# Antibody substitutions against a SpoVG family protein

The target is a septation protein of the SpoVG family from the Nitrospinae/Tectomicrobia group. Its site combines a glycine-rich loop with neighbouring strands bearing aromatic and charged side chains.

Target: MSSLQITDVKVYPFDTTGAGGKIKAFAEVVFNDALLIKGLKVVQGTGGGLFVSFPTQRSREGHFHELVVPLDNSIREMIRKKVIEEYKKLE

Starting antibody Fv: VH: EVQLVQSGPEVKKPGASIKVSCRASGYTTNNDNTTWVRQAPGQGLEWMGWIYHRFGFTNSAQKFQGRVTMTTDTSTSTAYMEVRSLRSDDTAVYYCARYVRDKKKGRSNAYWGQGTLVTVSS VL: DIVMTQSPLSLPVTLGQPASISCRSSRGLLDSDGNSRVNWFQQRPGQSPRRLIHNGNKLDSGVPDRFSGSGSRTDFTLKISRVEAEDVGVYYCMQTFDDSLTFGQGTKVEIK

The predicted pose of the binder on its target:
Amino acid sequence: MSSLQITDVKVYPFDTTGAGGKIKAFAEVVFNDALLIKGLKVVQGTGGGLFVSFPTQRSREGHFHELVVPLDNSIREMIRKKVIEEYKKLE
Amino acid sequence: EVQLVQSGPEVKKPGASIKVSCRASGYTTNNDNTTWVRQAPGQGLEWMGWIYHRFGFTNSAQKFQGRVTMTTDTSTSTAYMEVRSLRSDDTAVYYCARYVRDKKKGRSNAYWGQGTLVTVSS
Amino acid sequence: DIVMTQSPLSLPVTLGQPASISCRSSRGLLDSDGNSRVNWFQQRPGQSPRRLIHNGNKLDSGVPDRFSGSGSRTDFTLKISRVEAEDVGVYYCMQTFDDSLTFGQGTKVEIK
Repeated sequence: MSSLQITDVKVYPFDTTGAGGKIKAFAEVVFNDALLIKGLKVVQGTGGGLFVSFPTQRSREGHFHELVVPLDNSIREMIRKKVIEEYKKLE
Repeated sequence: EVQLVQSGPEVKKPGASIKVSCRASGYTTNNDNTTWVRQAPGQGLEWMGWIYHRFGFTNSAQKFQGRVTMTTDTSTSTAYMEVRSLRSDDTAVYYCARYVRDKKKGRSNAYWGQGTLVTVSS
Repeated sequence: DIVMTQSPLSLPVTLGQPASISCRSSRGLLDSDGNSRVNWFQQRPGQSPRRLIHNGNKLDSGVPDRFSGSGSRTDFTLKISRVEAEDVGVYYCMQTFDDSLTFGQGTKVEIK
């Protein structure tokens, strides 16, 4: 069984000058050339740092819950680092 | 460069719906967003919402949530904005604006449609 | 919602002289990239709006350099270094800091 490795990252620019808000870009990540995760977002946090938001779905009660949940903090950090690294290249 | 052409003026009765189109020609990408702004007669500008073309993600002003639907047709480079349950205070000129990232690093260009007058009267 | 308050609401100007429009926000608009999240728009009589300035002080393509934007945290200014006849119209600030974008009330610029 192969460990999970990111084999591709795509960052889609988002023009914040017109759209506003805290979303800076959208992103997709491919694991092991076999699994594509869509709907990632590069988001500006309240403290000014950049975060990666995972795809969510809104419940009938209006709550958001994640559709993709890294169970291992090392996987979550790997995704964050790779996505933010790629985001900064677009700037 | 980029030109935005909106659908023509319309007169509607209260309770009806209106769907305004905004077709882009020239250089565009699916990474663009289209912003909708309206202006009631003699009034200032009011932001309604935006749509990101690639994924169809939208955001709208709270006062329009539940009444406004924004969509795109990427094959025709056209954005649509529909307002349902029209009221007389929805009478306004509706503008689309498309924000296009220039390949020249860091520059963003804003292109505006000509406006669509929507009159809501009983 | 973030409130954007413009002053003055009416600005008579003299051709060739400088002009200045103020916009104040109900909260700070500086983002983590160091940008002031304020745009400035011009609407000439009978025309669609035109963006002049984005991110506080960055001039849009094709906008004459007699226009400039400046400001800090909550206080922002649009300046016209030398007013020309074509500058007649209504000017708006708009914040892009929040998910709910808001315009100021507008400043009507007229030649005296």

The target loop spans F14 to I23, flanked by strand residues Y12, P13, K24 and F26. Binder residues always carry VH or VL, and all others are the target's. Numbering is sequential along each chain. All structures and binding outcomes here are computed rather than measured. Each variant is built on and compared with the reference, the best design so far, initially the starting Fv.

## VH T35→I / VL N39→P / VL L101→I

Is binding gained or reduced with these substitutions?

Prediction: Greatly reduced. VL N39 in CDR-L1 hydrogen-bonds to the T17 backbone, whereas proline has no donor and rests against A19. Isoleucine at VL 101 in CDR-L3 gives up leucine's contact with A19 and G20. VH I35 gains contact with T16, but the binder shifts and VH W50 loses its hold on A19.

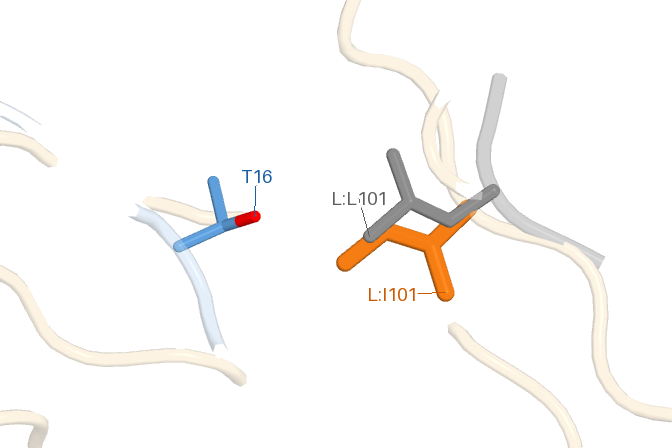
VL L101→I near T16, with the old binder laid onto the new pose, the old side chain gray, the new one orange and the target blue. Each close-up shows one of several predicted models, with close polar atoms joined by dashes; some don't hold up in repeat predictions, and the text doesn't count them.

## VH N31→S / VH R54→P / VL T96→N / VL L101→I

True or false: this set would boost predicted affinity.

Prediction: False; affinity falls sharply. VH 31 loses contact with P13, VH 54 with Y12, and VL 101 with G20. VL N96 adds hydrogen bonds to the T16 and T17 backbone, but VL N39 loses its own, so the new bonds may be partly an exchange.

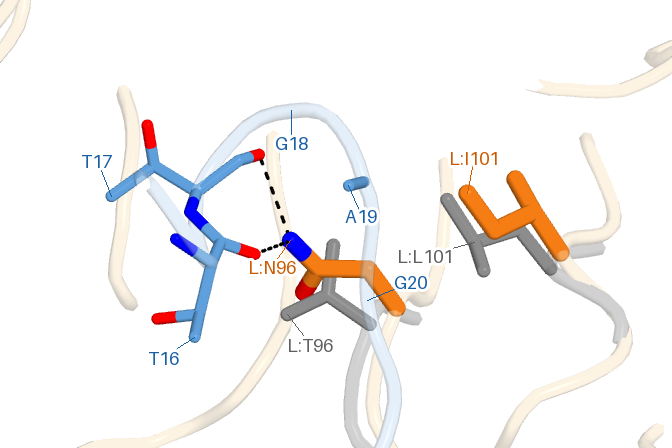
VL T96→N / VL L101→I beside target residues T16 to G20.

## VH Y52→W / VL D31→G / VL R37→L

Is this variant an upgrade?

Prediction: No, a downgrade. Tryptophan at VH 52 in CDR-H2 still meets F14 and F26 but drops tyrosine's hydrogen bond to the P13 backbone. In CDR-L1, glycine removes a salt bridge to K24, and leucine removes bonds to the T16 and G21 backbone. These polar losses plausibly add up.

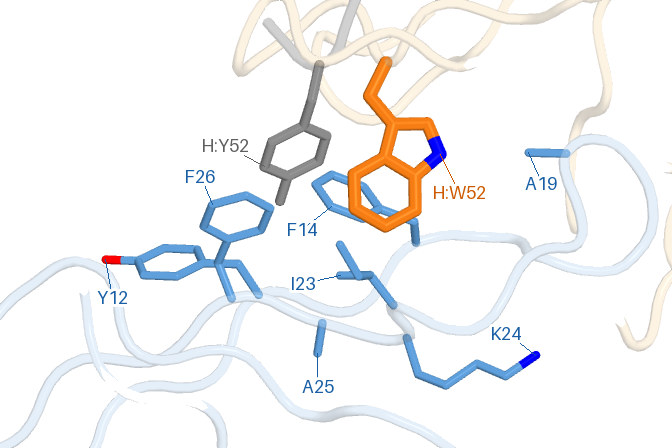
VH Y52→W among target residues including Y12, F14 and F26.

## VH N33→R / VH R101→L / VL T96→S

Is binding preserved in this variant?

Prediction: No, it is greatly reduced. Arginine at VH 33 keeps the bond to the D15 backbone and also reaches F14 and A19, while VL S96 adds a bond to the T17 backbone. Leucine at VH 101 in CDR-H3 loses contact with P13. The contacts do not explain so large a drop.

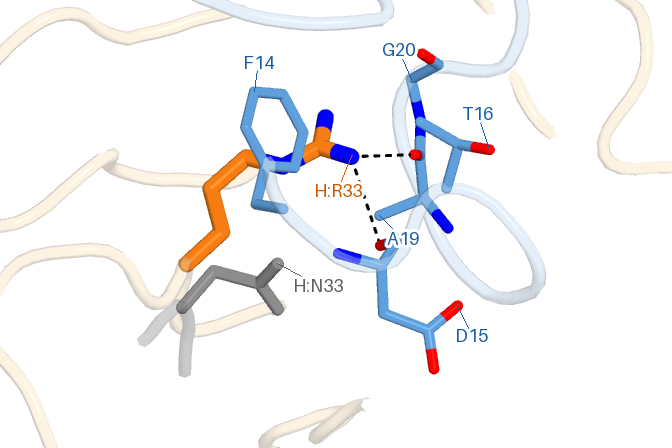
VH N33→R with target residues including F14, D15 and A19.

## VH Y52→R / VH R54→S / VL S32→L

Is binding gained or reduced with this combination?

Prediction: Reduced. VH R52 keeps F14 but leaves F26, and its hydrogen bond moves from the P13 backbone to that of G20. VH S54 lets go of Y12, and VH F57 also loses F26. VL L32 still touches Q44 without hydrogen-bonding to it. Poorer coverage of the aromatic patch probably contributes.

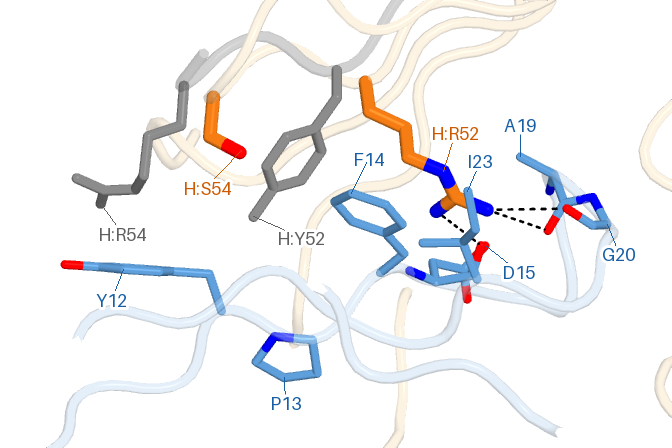
VH Y52→R / VH R54→S near target Y12, P13, F14 and G20.

## VH N31→W / VL N39→T / VL F97→R

True or false: these substitutions would raise modelled affinity.

Prediction: False; affinity drops steeply. VH W31 loses the P13 contact, and VL T39 loses the bond to the T17 backbone. VL R97 puts positive charge near K22, where repulsion is likely. The salt bridge from VL D33 to K24 also disappears.

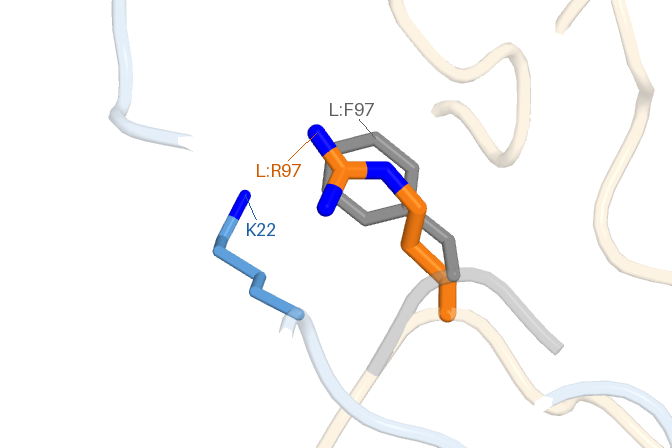
VL F97→R beside target K22.

## VH Y99→R / VH V100→P / VL D31→P / VL D99→E

Is this set an upgrade?

Prediction: No, a major downgrade. In the reference, VH Y99 in CDR-H3 lies against D15 and G18, and VL D31 pairs with K24. The variant cannot be placed reliably on the target, so its contacts are unknown. The prolines may distort the binding loops.

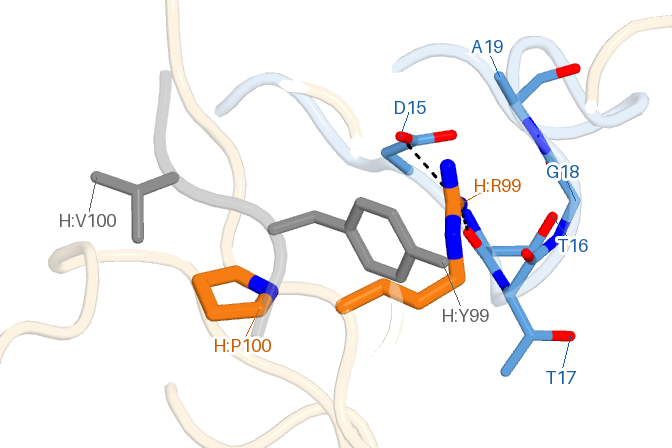
VH Y99→R / VH V100→P with target residues D15 to A19.

## VH Y99→P / VH R101→E / VL N39→F / VL D98→E

Is binding preserved after these substitutions?

Prediction: No, it is much weaker. The replaced side chains include those meeting D15 and G18 (VH Y99), P13 (VH R101) and T17 (VL N39). No dependable bound arrangement emerges, so no single loss can be blamed.

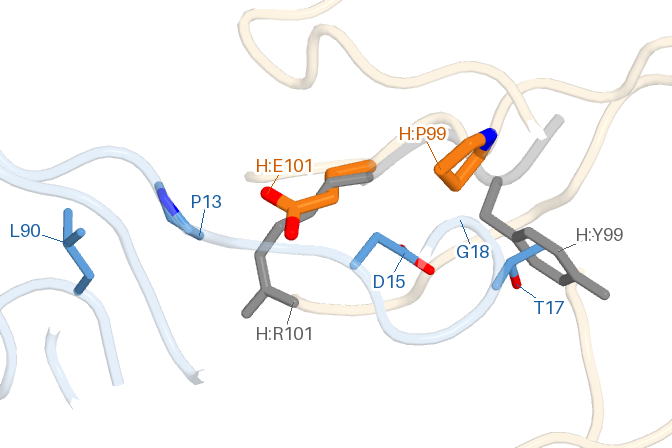
VH Y99→P / VH R101→E near target P13, D15, T17 and G18.

## VH Y99→E / VL D33→Q / VL N55→A

Is binding gained or reduced in this variant?

Prediction: Sharply reduced. Glutamate at VH 99 replaces a ring beside acidic D15, and glutamine at VL 33 removes a charge that pairs with K24. VL N55 only grazes T17 in the reference. Poorer charge matching is plausible, but the modelled complex is too uncertain to confirm it.

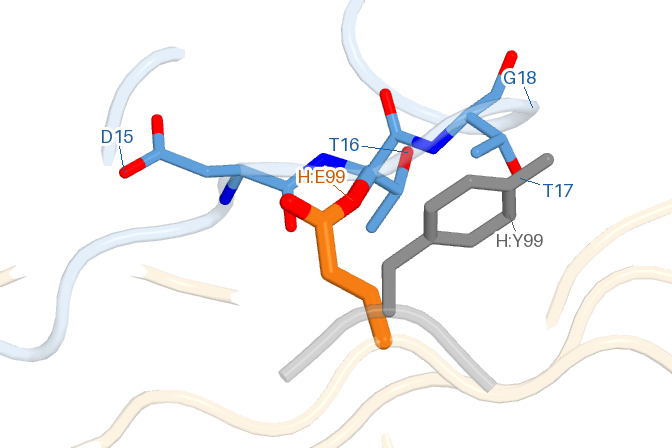
VH Y99→E with target residues D15 to G18.

## VH N33→Y / VL S32→A / VL T96→V

True or false: this combination would boost computed affinity.

Prediction: True, affinity goes up, and this variant becomes the reference. VH N33 in CDR-H1 bonds only to the D15 backbone. Tyrosine lies along F14, D15, G18 and A19 and bonds to the backbone of the last three. VL A32 gives up hydrogen bonds to Q44, and VL V96 only brushes the loop. Tyrosine's ring and hydroxyl seem suited to this exposed backbone, although its effect is not isolated.

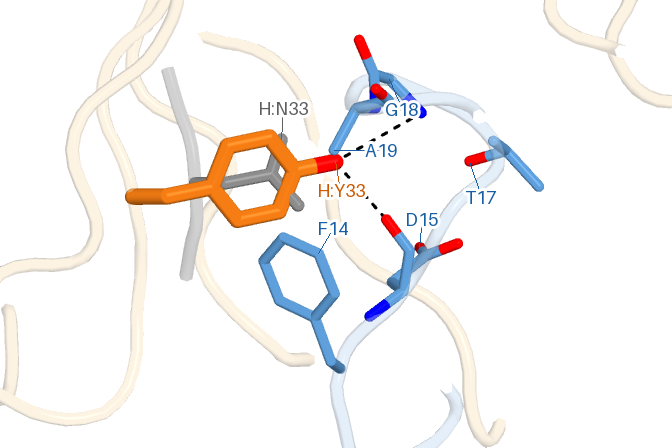
VH N33→Y beside target F14, D15, T17, G18 and A19.

## VH Y52→F / VH K103→V / VH A110→V

Are these substitutions an upgrade?

Prediction: No, more of a sidegrade, so the reference stays. Phenylalanine keeps the contacts with F14 and F26. VH Y52 no longer bonds to P13 in this reference, which may make its hydroxyl dispensable. Neither CDR-H3 position steadily touches the target before or after.

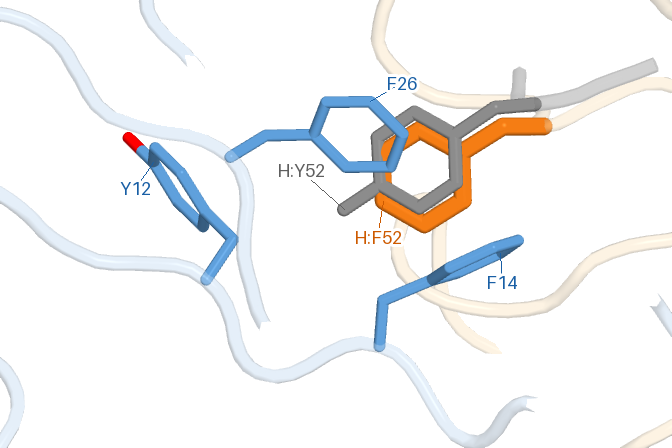
VH Y52→F with target Y12, F14 and F26.

## VH Y33→E / VH F57→Y / VL V96→I

Is binding preserved with this set?

Prediction: No, it is reduced. Glutamate at VH 33 retains only the F14 contact, losing tyrosine's hydrogen bonds to the loop. VH Y57 bonds to the G39 backbone but leaves K41, while VL I96 engages T17 and G21. These gains apparently fail to compensate.

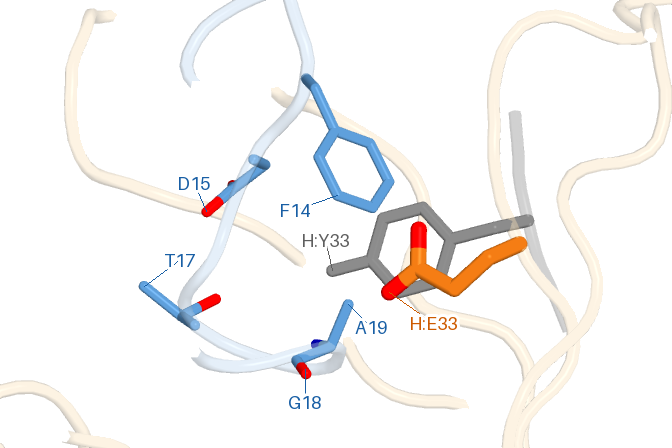
VH Y33→E near target F14, D15, G18 and A19.

## VH N30→D / VH F57→I / VL F97→Y / VL D99→E

Is binding gained or reduced here?

Prediction: Gained, and this variant becomes the reference. Isoleucine at VH 57 in CDR-H2 keeps F26 and K41 while releasing G39, and nearby VH F55 gains A27. VH D30 makes no lasting contact, and both VL positions still just skim G21 and K22. Added negative charge might suit this lysine-bearing site, but the contacts offer no clear explanation.

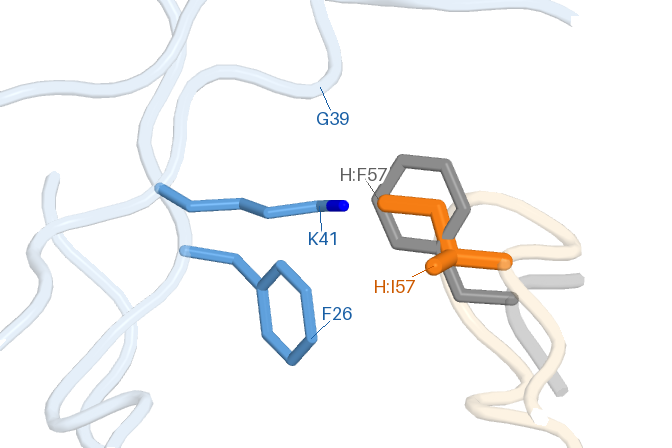
VH F57→I with target F26, G39 and K41.

## VH Y52→L / VL Y97→N / VL L101→F

True or false: this variant would have higher predicted affinity.

Prediction: False; affinity falls a long way. VH L52 keeps F26 but loses F14, and VL F101 loses leucine's contact with A19 and G20. VL N97 gains a backbone bond to K22, yet VH Y33 loses its bonds to G18 and A19, suggesting a poorly seated loop.

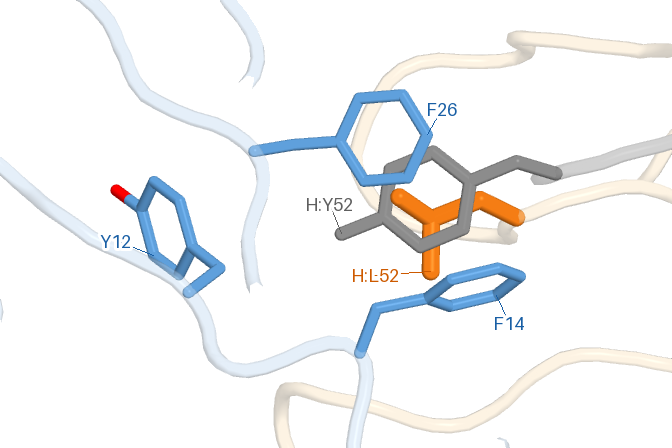
VH Y52→L with target Y12, F14 and F26.

## VH Y33→L / VH F55→W / VH I57→N / VH Y99→R

Is this combination an upgrade?

Prediction: No, a severe downgrade. Both substituted tyrosines touch the loop in the reference. VH F55, which spans Y12, F26 and adjacent strand residues, becomes bulkier, and VH 57 turns polar beside F26. The variant has no trustworthy placement from which to read new contacts.

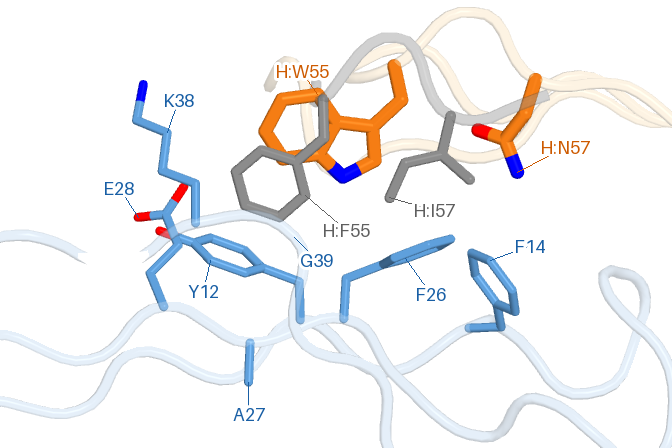
VH F55→W / VH I57→N near target Y12, F26, E28 and K38.

## The resulting design

The best design overall: VH: EVQLVQSGPEVKKPGASIKVSCRASGYTTDNDYTTWVRQAPGQGLEWMGWIYHRFGITNSAQKFQGRVTMTTDTSTSTAYMEVRSLRSDDTAVYYCARYVRDKKKGRSNAYWGQGTLVTVSS VL: DIVMTQSPLSLPVTLGQPASISCRSSRGLLDADGNSRVNWFQQRPGQSPRRLIHNGNKLDSGVPDRFSGSGSRTDFTLKISRVEAEDVGVYYCMQVYDESLTFGQGTKVEIK

It carries VH N30→D / VH N33→Y / VH F57→I / VL S32→A / VL T96→V / VL F97→Y / VL D99→E and is predicted to bind far better than the start.

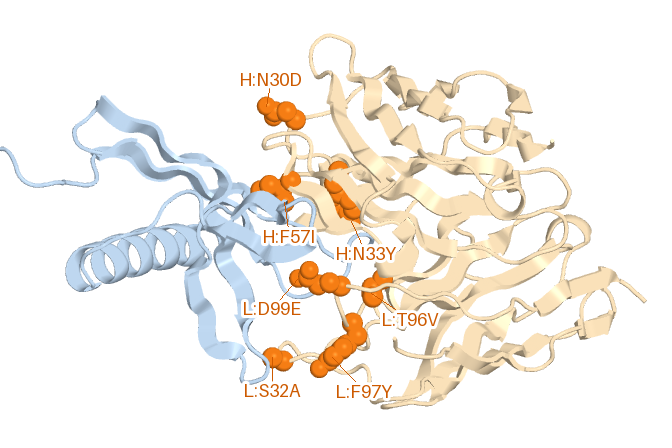
The final complex, with the target pale blue, the binder pale orange and side chains that differ from the start as orange spheres.

## What this target wants

Because substitutions always come in groups, preferences at single positions are inferences.

Along the target loop, the predictions favor aromatic rings and hydrogen bonds to the backbone. VH Y33, VH W50 and VH Y99 surround G18 and A19, VL R37 and VL N39 bond to T16 and T17, and VL L101 covers A19 and G20.

On the strands, they favor tyrosine or phenylalanine at VH 52, VH F55 across Y12 and F26, and a hydrophobic residue such as isoleucine at VH 57. They also favor keeping VH R54 against Y12, VH R101 against P13 and acidic VL D33 opposite K24.

They disfavor replacing VH Y99 with a charged residue or proline, changing VL N39 or VL L101, and placing positive charge near K22. Extra hydrogen bonds alone do not ensure better predicted binding when existing contacts are lost.